Biochemist: Which surface of the target does this binder cover? The target is an effector-binding transcription activator from Shewanella, and the sequence may be only one domain of it. The binder is an 89-residue minibinder.
Target sequence: MERIHKSAQGLSGLITRTNNAAETEAETARIGPLWQQYFAENDGHLTQGKPMYGVYHDYQSDMNGDYSVLVGTQAESDDICDIRLAEGDYLKFSGSGKMPDCVVEQWTEIWRYFSSPECRHQRNYLTDYEVYPDTNGVDIYIGINR
Starting binder sequence: SLLEEFKKYKKKYSSTSLFQRIYRVLAQAKYENPEALEWALKAVEKFLEKREKGEEIVDLEEYSEEEIEEIVEFMKEFKEKIKEEIKKQ

A model of the two together, with the target as the first chain:
């Protein structure tokens, strides 16, 4: 993992609102269908070389409350975007391998780290996001305080 | 731990969304929210109920009937392990 500073960044895409309890069952889960809808409407993005983003934002509180999810890509202009990634410090976790195992394993490590006594960072719950530069890797940025 | 046991089994069948959801919930239970064990139990019970009724389970269509029976037997045993872990809470 690596600490990194990121500039604010505008993104455009599809948005839903959910929580972790809802995501446990196929009938109530919204994140998977959001990705499916995005691919159905935007299947050319990976073939055009643009990275895809999965963004967790507008947290009610922390990971245990309601939050919004965007699936999308970089906005065409700063004036036309659906959300802005918060400017600030992030903890970067990277993985490679077959999806969705790769991204699930990275989130498991993130949860392990932030629940551990060795954790030296505090999550800010502003914006947390996944970047998919290709079909075989993911970078996850977790917003942190100082 | 339940998470580590499921991870070993999941490697054999990791392409299914059912296993990915259960794995994710077990990780949440271990690291973030112990109440998620109840969610994991419900997911396993629902899978077993659908199989018992003969309902189609889309996630399993690529597997042979023999492979599906192995999954069912694992899930029955795993259900009892989840119940035991919940009692410890």
């Amino acid at each position: 993992m690596e600490r990194i500073h990121k500039s604010a960044q505008g993104l455009s895409g599809l948005i839903t609102r959910t929580n972790n309890a809802a995501e446990t069952e196929a009938e109530t889960a919204r994140i998977g269908p959001l990705w499916q809808q995005y691919f159905a409407e935007n299947d050319g993005h990976l073939t055009q070389g643009k990275p895809m983003y999965g963004v967790y934002h507008d947290y009610q509180s922390d990971m245990n409350g309601d939050y919004s999810v965007l699936v999308g890509t970089q906005a065409e202009s700063d004036d036309i975007c659906d959300i802005r990634l918060a400017e600030g410090d992030y903890l970067k976790f990277s993985g490679s391998g077959k999806m969705p195992d790769c991204v699930v394993e990275q989130w498991t490590e993130i949860w392990r780290y932030f629940s551990s006594p060795e954790c030296r960072h505090q999550r800010n719950y502003l914006t947390d996001y996944e970047v998919y530069p290709d079909t075989n890797g993911v970078d996850i940025y977790i917003g942190i305080n100082r | 731990s339940l998470l580590e046991e499921f991870k070993k089994y999941k490697k054999k069948y990791s392409s299914t969304s059912l296993f990915q959801r259960i794995y994710r919930v077990l990780a949440q239970a271990k690291y973030e929210n112990p109440e998620a064990l109840e969610w994991a139990l419900k997911a396993v019970e629902k899978f077993l109920e659908k199989r018992e009724k003969g309902e189609e389970i889309v996630d399993l269509e690529e597997y042979s009937e023999e492979e599906i029976e192995e999954i069912v037997e694992f899930m029955k045993e795993f259900k009892e392990k989840i119940k035991e872990e919940i009692k410890k809470q």

Structural biologist: It covers two helical stretches and the loops beside them. One stretch carries target Asn20, Ala21 and Thr24 and runs into a loop with Glu25, Ala26 and Glu27. The other carries target Asp101, Val104, Trp111 and Arg112, with Pro100 just before it and Met63 on a separate loop. So there is a broad aromatic, Trp111, with acidic groups on either side. Binder helix 2 supplies most of the contacts, while helices 1 and 3 add lysines that pair with the acids. All of this is computed: neither the structures nor the effects on binding have been measured at the bench.

Biochemist: The first trial pairs Leu3→Phe + Glu32→Lys. What do the old residues do?

Structural biologist: Binder Leu3, on helix 1, only grazes target Thr108. Binder Glu32, on helix 2, lies against target Met63 and Trp111 and hydrogen-bonds to Trp111. The pair is predicted to be strongly damaging, so the reference stays as it is. The model finds no reliable placement for the variant, which leaves no new contacts to read. Reversing the charge at 32 may contribute, but the two replacements can't be separated here.

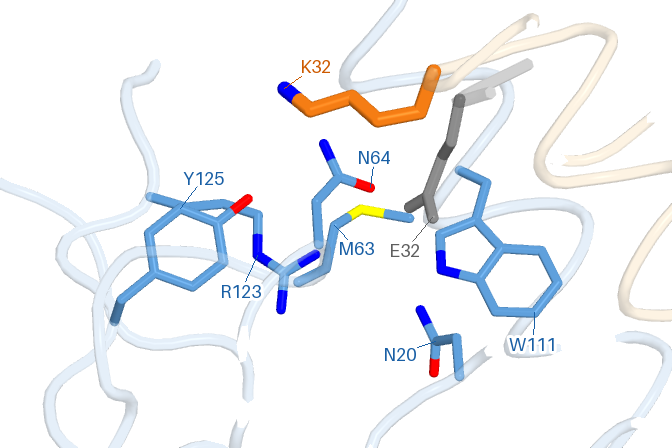
Glu32→Lys in close-up, with the old side chain gray, the new one orange and target residues, including Met63 and Trp111, blue. Only one of the repeated predictions is pictured each time, with dashes for its possible hydrogen bonds; only those that persist from model to model count as bonds in the text.

Biochemist: Next is Ala43→His, on binder helix 3. Ala43 has only a light touch on target Thr24.

Structural biologist: Computed binding goes down by a large margin, and alanine stays. The predicted complex is too uncertain to show what His43 touches. The likeliest reason is size: a ring replaces a single methyl group close to the target.

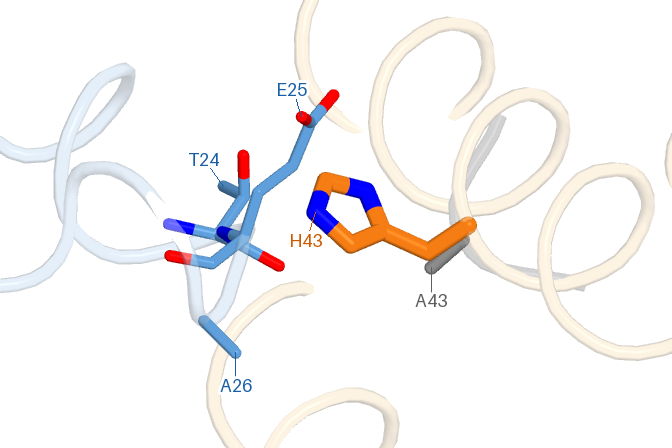
Ala43→His laid onto the earlier design's pose, near target Thr24, Glu25 and Ala26.

Biochemist: In the third trial, Arg21→Asn shortens a helix 2 side chain and removes its positive charge. Where does Arg21 sit?

Structural biologist: Against target Ala26, in the loop that also holds Glu25 and Glu27. The asparagine variant is a poorer predicted binder, by a clear but not extreme step, so Arg21 is kept. Asn21 makes only faint contact with target Glu23 and Thr24. A shorter, neutral side chain probably offers less to this acidic stretch.

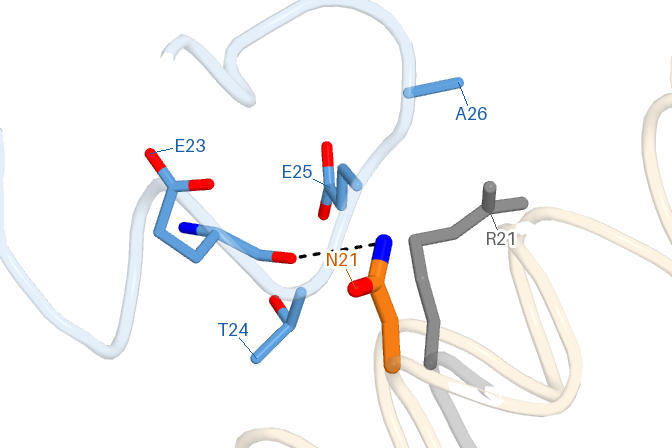
Arg21→Asn beside target Glu23, Thr24, Glu25 and Ala26.

Biochemist: Then comes Tyr31→Gln, also on helix 2, swapping an aromatic ring for an amide.

Structural biologist: Tyr31 lies against target Trp111 and Arg112. Replacing it is predicted to impair binding severely, and the reference keeps its tyrosine. The model no longer places the binder with any certainty. Loss of the aromatic ring beside Trp111 is the probable cause.

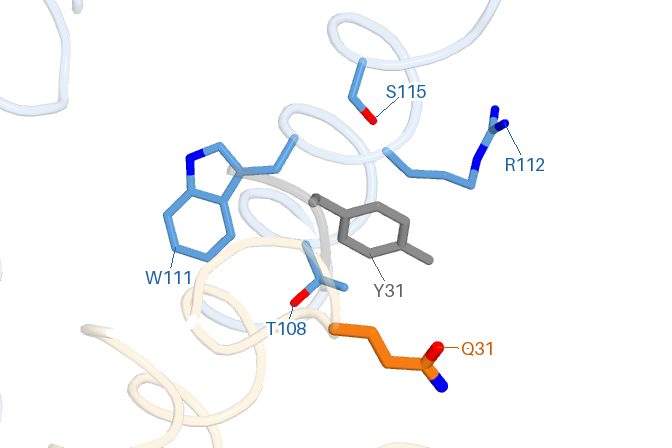
Tyr31→Gln laid onto the earlier design's pose, with target Thr108, Trp111, Arg112 and Ser115.

Biochemist: Trp39→Tyr keeps an aromatic, but a smaller one. What does Trp39 hold?

Structural biologist: From helix 3 it covers target Asn20, Ala21 and Thr24. Even this mild-looking replacement is predicted to be highly damaging, and it isn't carried forward. No dependable pose comes back for Tyr39. The position seems to need the full size of tryptophan, not just an aromatic ring.

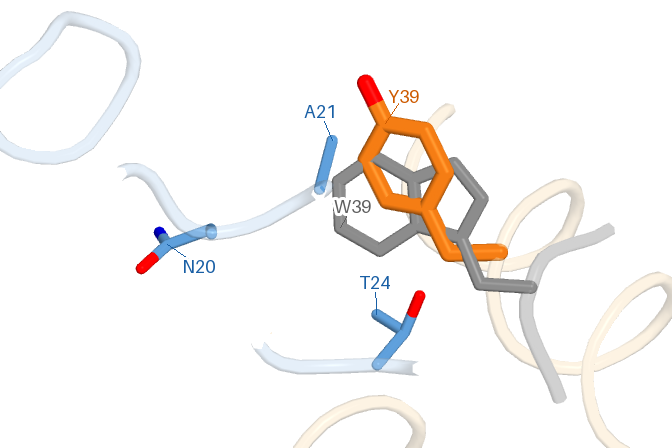
Trp39→Tyr over target Asn20, Ala21 and Thr24.

Biochemist: Now a loop position. Asn33→Gln adds one methylene to a side chain that has slight contact with target Asn64.

Structural biologist: It is a poorer predicted binder, plainly so, and Asn33 remains. Yet Gln33 gains contacts: it hydrogen-bonds to target Asn20 and Asn64 and lies against Asn64. The contacts therefore don't explain the loss, and they warn against judging a replacement by counting hydrogen bonds.

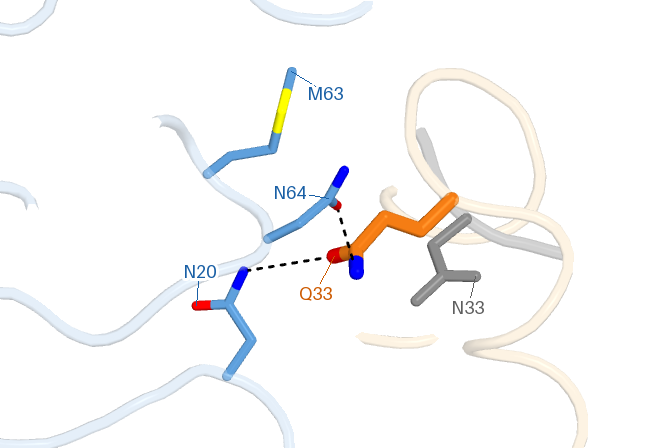
Asn33→Gln near target Asn20, Met63 and Asn64.

Biochemist: Position 31 comes up a second time, as Tyr31→Thr. The tyrosine is still against target Trp111 and Arg112.

Structural biologist: Computed binding falls steeply, so the reference is unchanged. As with glutamine, the model can't settle on a pose. Threonine is small and has no ring, which fits the idea that this spot needs an aromatic.

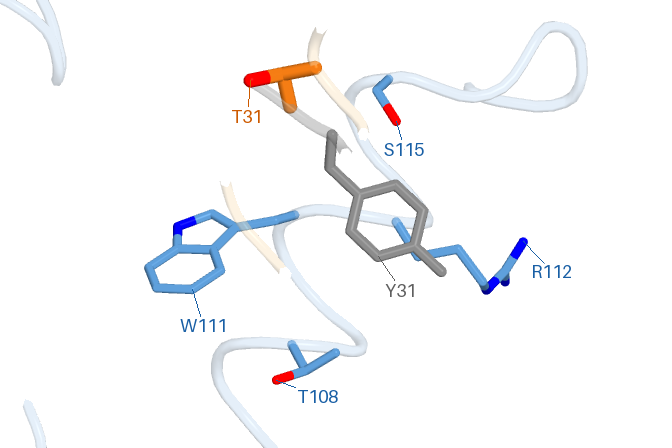
Tyr31→Thr laid onto the earlier design's pose, with target Thr108, Trp111, Arg112 and Ser115.

Biochemist: Trial eight changes two helix 1 lysines, Lys7→Arg + Lys10→Asn. One keeps its charge and the other loses it.

Structural biologist: Lys7 has marginal contact with target Glu105, whereas Lys10 forms a salt bridge with target Asp101. Together the replacements are predicted to be damaging, though not drastically, and both lysines stay. Arg7 does gain a salt bridge with Glu105, but Asn10 has no steady partner. Elsewhere, binder Tyr23 picks up a hydrogen bond to target Thr108, and binder Gln28 loses its contact with Trp111. Losing the charge opposite Asp101 is a plausible cause, though the pair doesn't prove it.

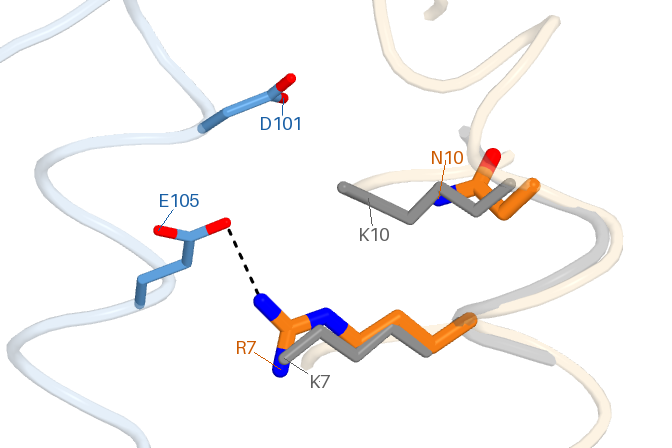
Lys7→Arg and Lys10→Asn beside target Asp101 and Glu105.

Biochemist: Lys7→Arg appears once more, this time with Lys46→Ile on helix 3. What does Lys46 contact?

Structural biologist: It forms salt bridges with target Glu25 and Glu27. The combination is a far poorer predicted binder, and neither replacement is kept. There is no trustworthy pose to inspect. Isoleucine can't pair with two glutamates, which may be the main problem, but Lys7→Arg came along and its share is unknown.

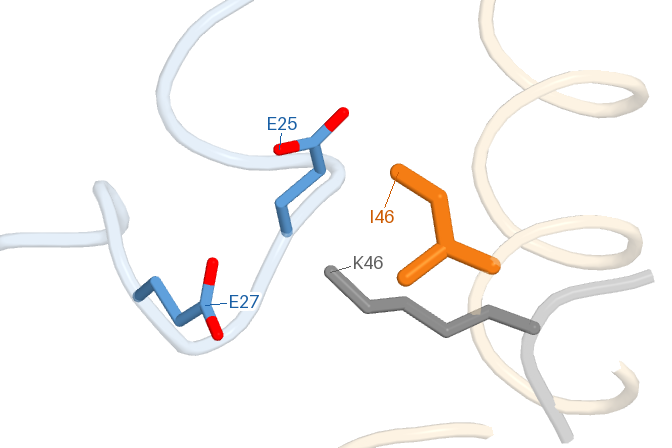
Lys46→Ile near target Glu25 and Glu27.

Biochemist: Ala27→Tyr puts a large ring in the middle of helix 2. Alanine 27 sits directly against target Trp111.

Structural biologist: The replacement is predicted to be severely damaging, and Ala27 is retained. The modelled complex loses its definition. An aromatic might sound right beside a tryptophan, but there is probably no room for one where only a methyl group sat.

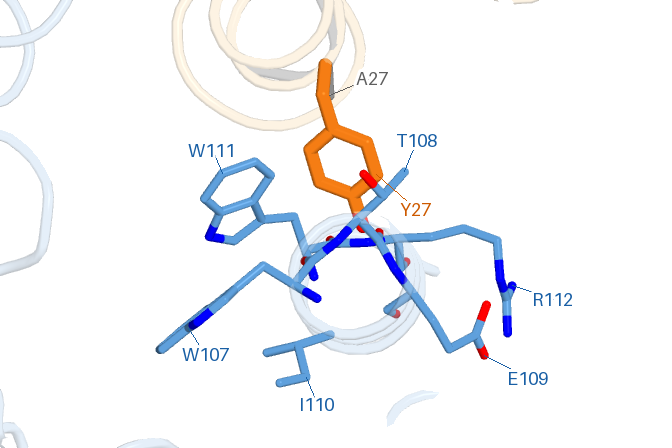
Ala27→Tyr laid onto the earlier design's pose, among target residues including Thr108, Trp111 and Arg112.

Biochemist: Back to position 32, now with Glu32→Gln alone. The shape is nearly the same, but the negative charge is gone. Glu32 still touches target Met63 and Trp111, with a hydrogen bond to the latter.

Structural biologist: This one is predicted to be advantageous, by a clear step, and Gln32 enters the reference. It keeps the contact with Met63 and Trp111, though the hydrogen bond is no longer seen. A neutral side chain of the same size may simply suit these two largely nonpolar neighbors better than a charged one.

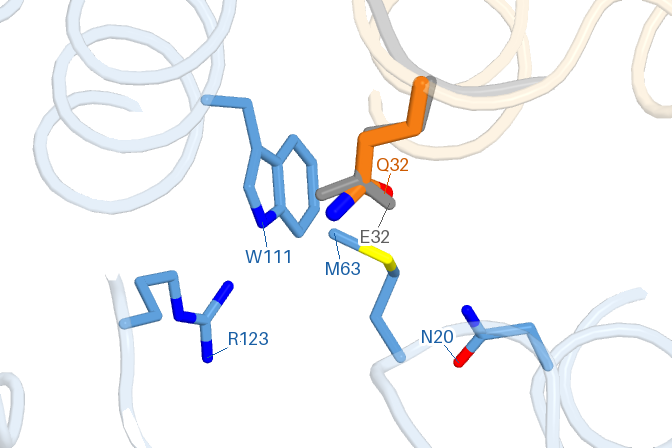
Glu32→Gln with target Asn20, Met63, Trp111 and Arg123.

Biochemist: With Gln32 in place, the next trial is Gln28→Arg. Gln28 lies between helix 2's other contacts, touching target Asn20 and Trp111.

Structural biologist: Computed binding drops sharply, and Gln28 stays. The model gives no firm position for the arginine. A longer, charged side chain probably fits poorly where a neutral amide was in close contact.

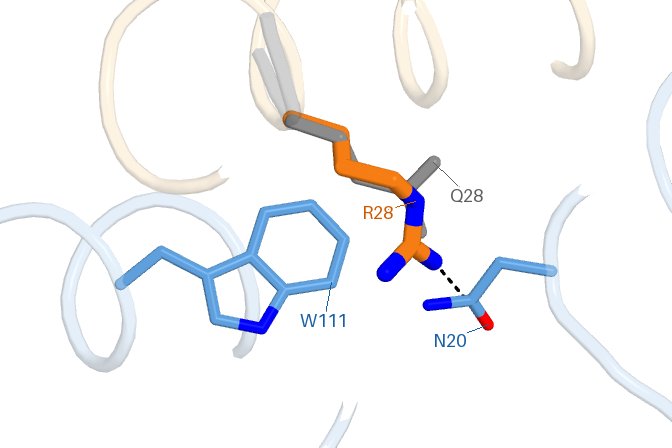
Gln28→Arg near target Asn20 and Trp111.

Biochemist: Trial thirteen combines Tyr13→Phe + Tyr23→Trp. Do both residues reach the target?

Structural biologist: Only one does. Tyr13, in a loop, has no steady target contact, while Tyr23, on helix 2, rests against target Val104. The pair is a better predicted binder by a clear margin, so Phe13 and Trp23 both join Gln32 in the reference. Phe13 still touches nothing on the target. Trp23 now spreads over Asp101, Val104 and Glu105, and its larger surface is a reasonable explanation, although the pair was never split.

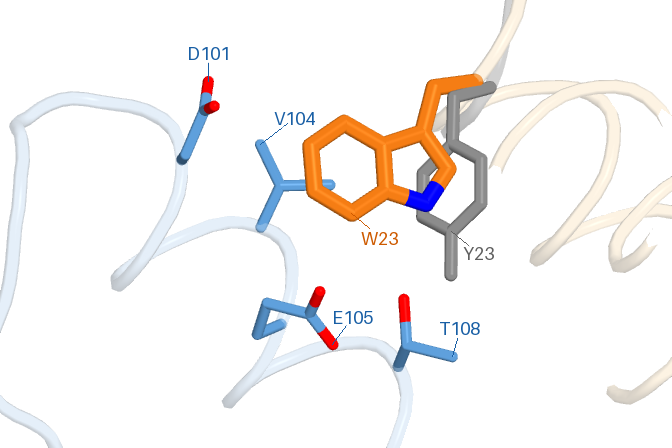
Tyr23→Trp over target Asp101, Val104, Glu105 and Thr108.

Biochemist: Gln28→Arg is then tried on this updated reference. Does Gln28 have the same neighbors?

Structural biologist: Yes, target Asn20 and Trp111. The replacement is predicted to impair binding heavily here too, so glutamine holds its place. Once more the pose is unreliable. The improved surroundings don't make arginine acceptable, which supports the view that its size or charge is the difficulty.

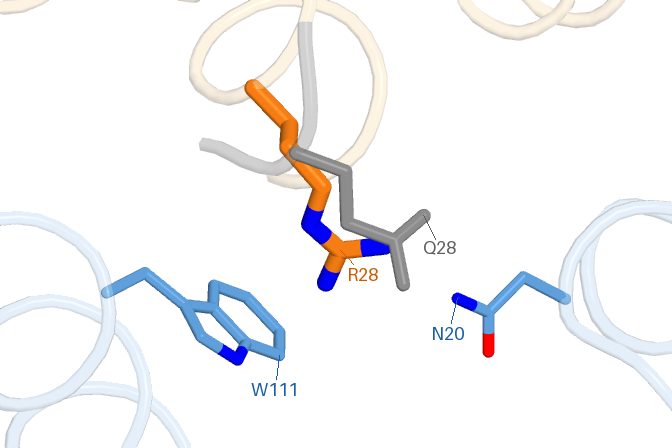
Gln28→Arg laid onto the earlier design's pose, near target Asn20 and Trp111.

Biochemist: Asn33→Asp changes almost nothing in size but adds a negative charge. Asn33 still has just a light contact with target Asn64.

Structural biologist: Despite that, the aspartate variant is predicted to be a much weaker binder, and Asn33 is kept. Asp33 touches Asn64 as lightly as before, and binder Gln32 even gains a hydrogen bond to target Trp111. Nothing in the contacts accounts for so large a drop. The added charge is the obvious suspect, but only a suspect.

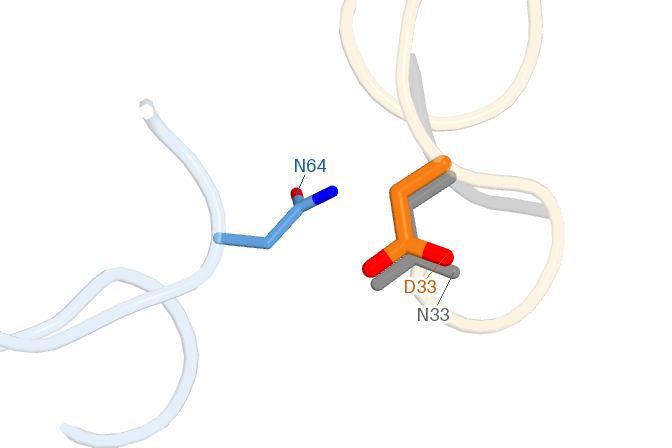
Asn33→Asp beside target Asn64.

Biochemist: Gln20→Leu, at the start of helix 2, trades an amide for a greasy side chain. In the present reference Gln20 lies against target Pro100, and its original hydrogen bond to Asp101 is no longer listed.

Structural biologist: Computed binding goes up, again by a clear step, and Leu20 is carried forward with Gln32, Phe13 and Trp23. Leucine keeps the same contact with Pro100. A nonpolar side chain is likely a better match for proline than an amide is.

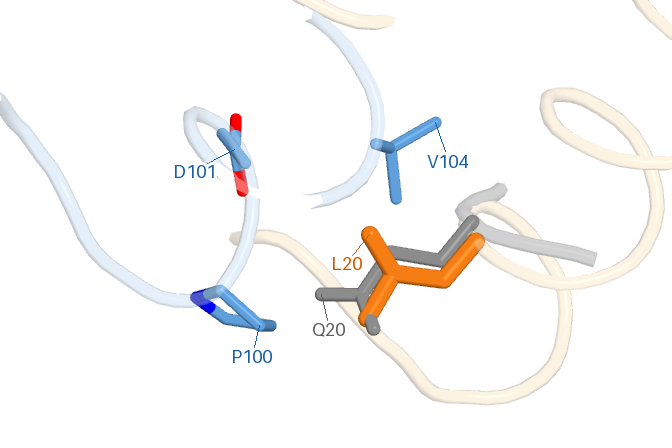
Gln20→Leu against target Pro100, Asp101 and Val104.

Biochemist: Trial seventeen is Ser14→Lys + Phe47→Ala. Neither old residue has a steady contact with the target in this reference.

Structural biologist: The double replacement is predicted to be damaging, to a plain degree, and Ser14 and Phe47 remain. Lys14 and Ala47 make no steady target contact either, so the interface doesn't explain the loss. Nor can we tell which replacement is responsible.

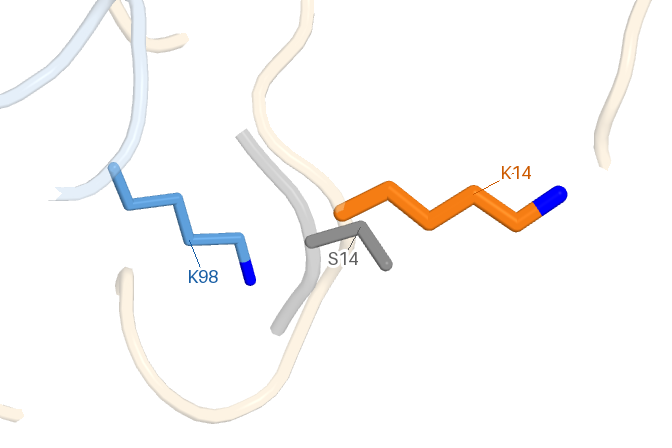
Ser14→Lys near target Lys98.

Biochemist: That is the last trial. Which design stands as the overall best?

Structural biologist: The reference from the Gln20→Leu trial, which carries Tyr13→Phe, Gln20→Leu, Tyr23→Trp and Glu32→Gln. It is predicted to bind far better than the start.
Final binder sequence: SLLEEFKKYKKKFSSTSLFLRIWRVLAQAKYQNPEALEWALKAVEKFLEKREKGEEIVDLEEYSEEEIEEIVEFMKEFKEKIKEEIKKQ

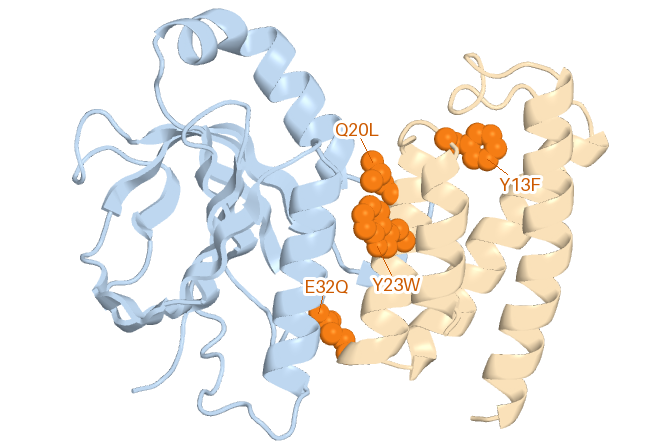
The whole final complex, with the target pale blue, the binder pale orange and the side chains that differ from the start shown as orange spheres.

Biochemist: So what does this target want from a binder?

Structural biologist: The predictions favor a closely fitted helix 2 over target Trp111. Position 31 should stay tyrosine, since both ringless replacements fail badly. Position 27 should stay small, and position 28 should stay glutamine, because arginine fails on two different references. At 32, neutral glutamine is preferred to glutamate; lysine did badly there, but only alongside another replacement.

Around that core, leucine at 20 suits Pro100, and tryptophan at 23 probably helps by covering Asp101, Val104 and Glu105, though it arrived together with Phe13. On helix 3, tryptophan is wanted at 39, over Asn20, Ala21 and Thr24, and a small residue at 43.

The acidic rim favors positive charge. Arg21 is worth keeping: in the final model it hydrogen-bonds to the backbone of Thr24 and lies along Thr24, Glu25 and Ala26. Lys10 pairs with Asp101, and Lys50 with Glu27. The evidence for Lys10 and Lys46 comes only from paired replacements, and Lys46 has no listed contact in the final model, so its role is less certain.

What to avoid is bulk at 27 or 43, a charge at 28, and any casual change to Asn33, where both glutamine and aspartate lower predicted binding for reasons the contacts don't reveal.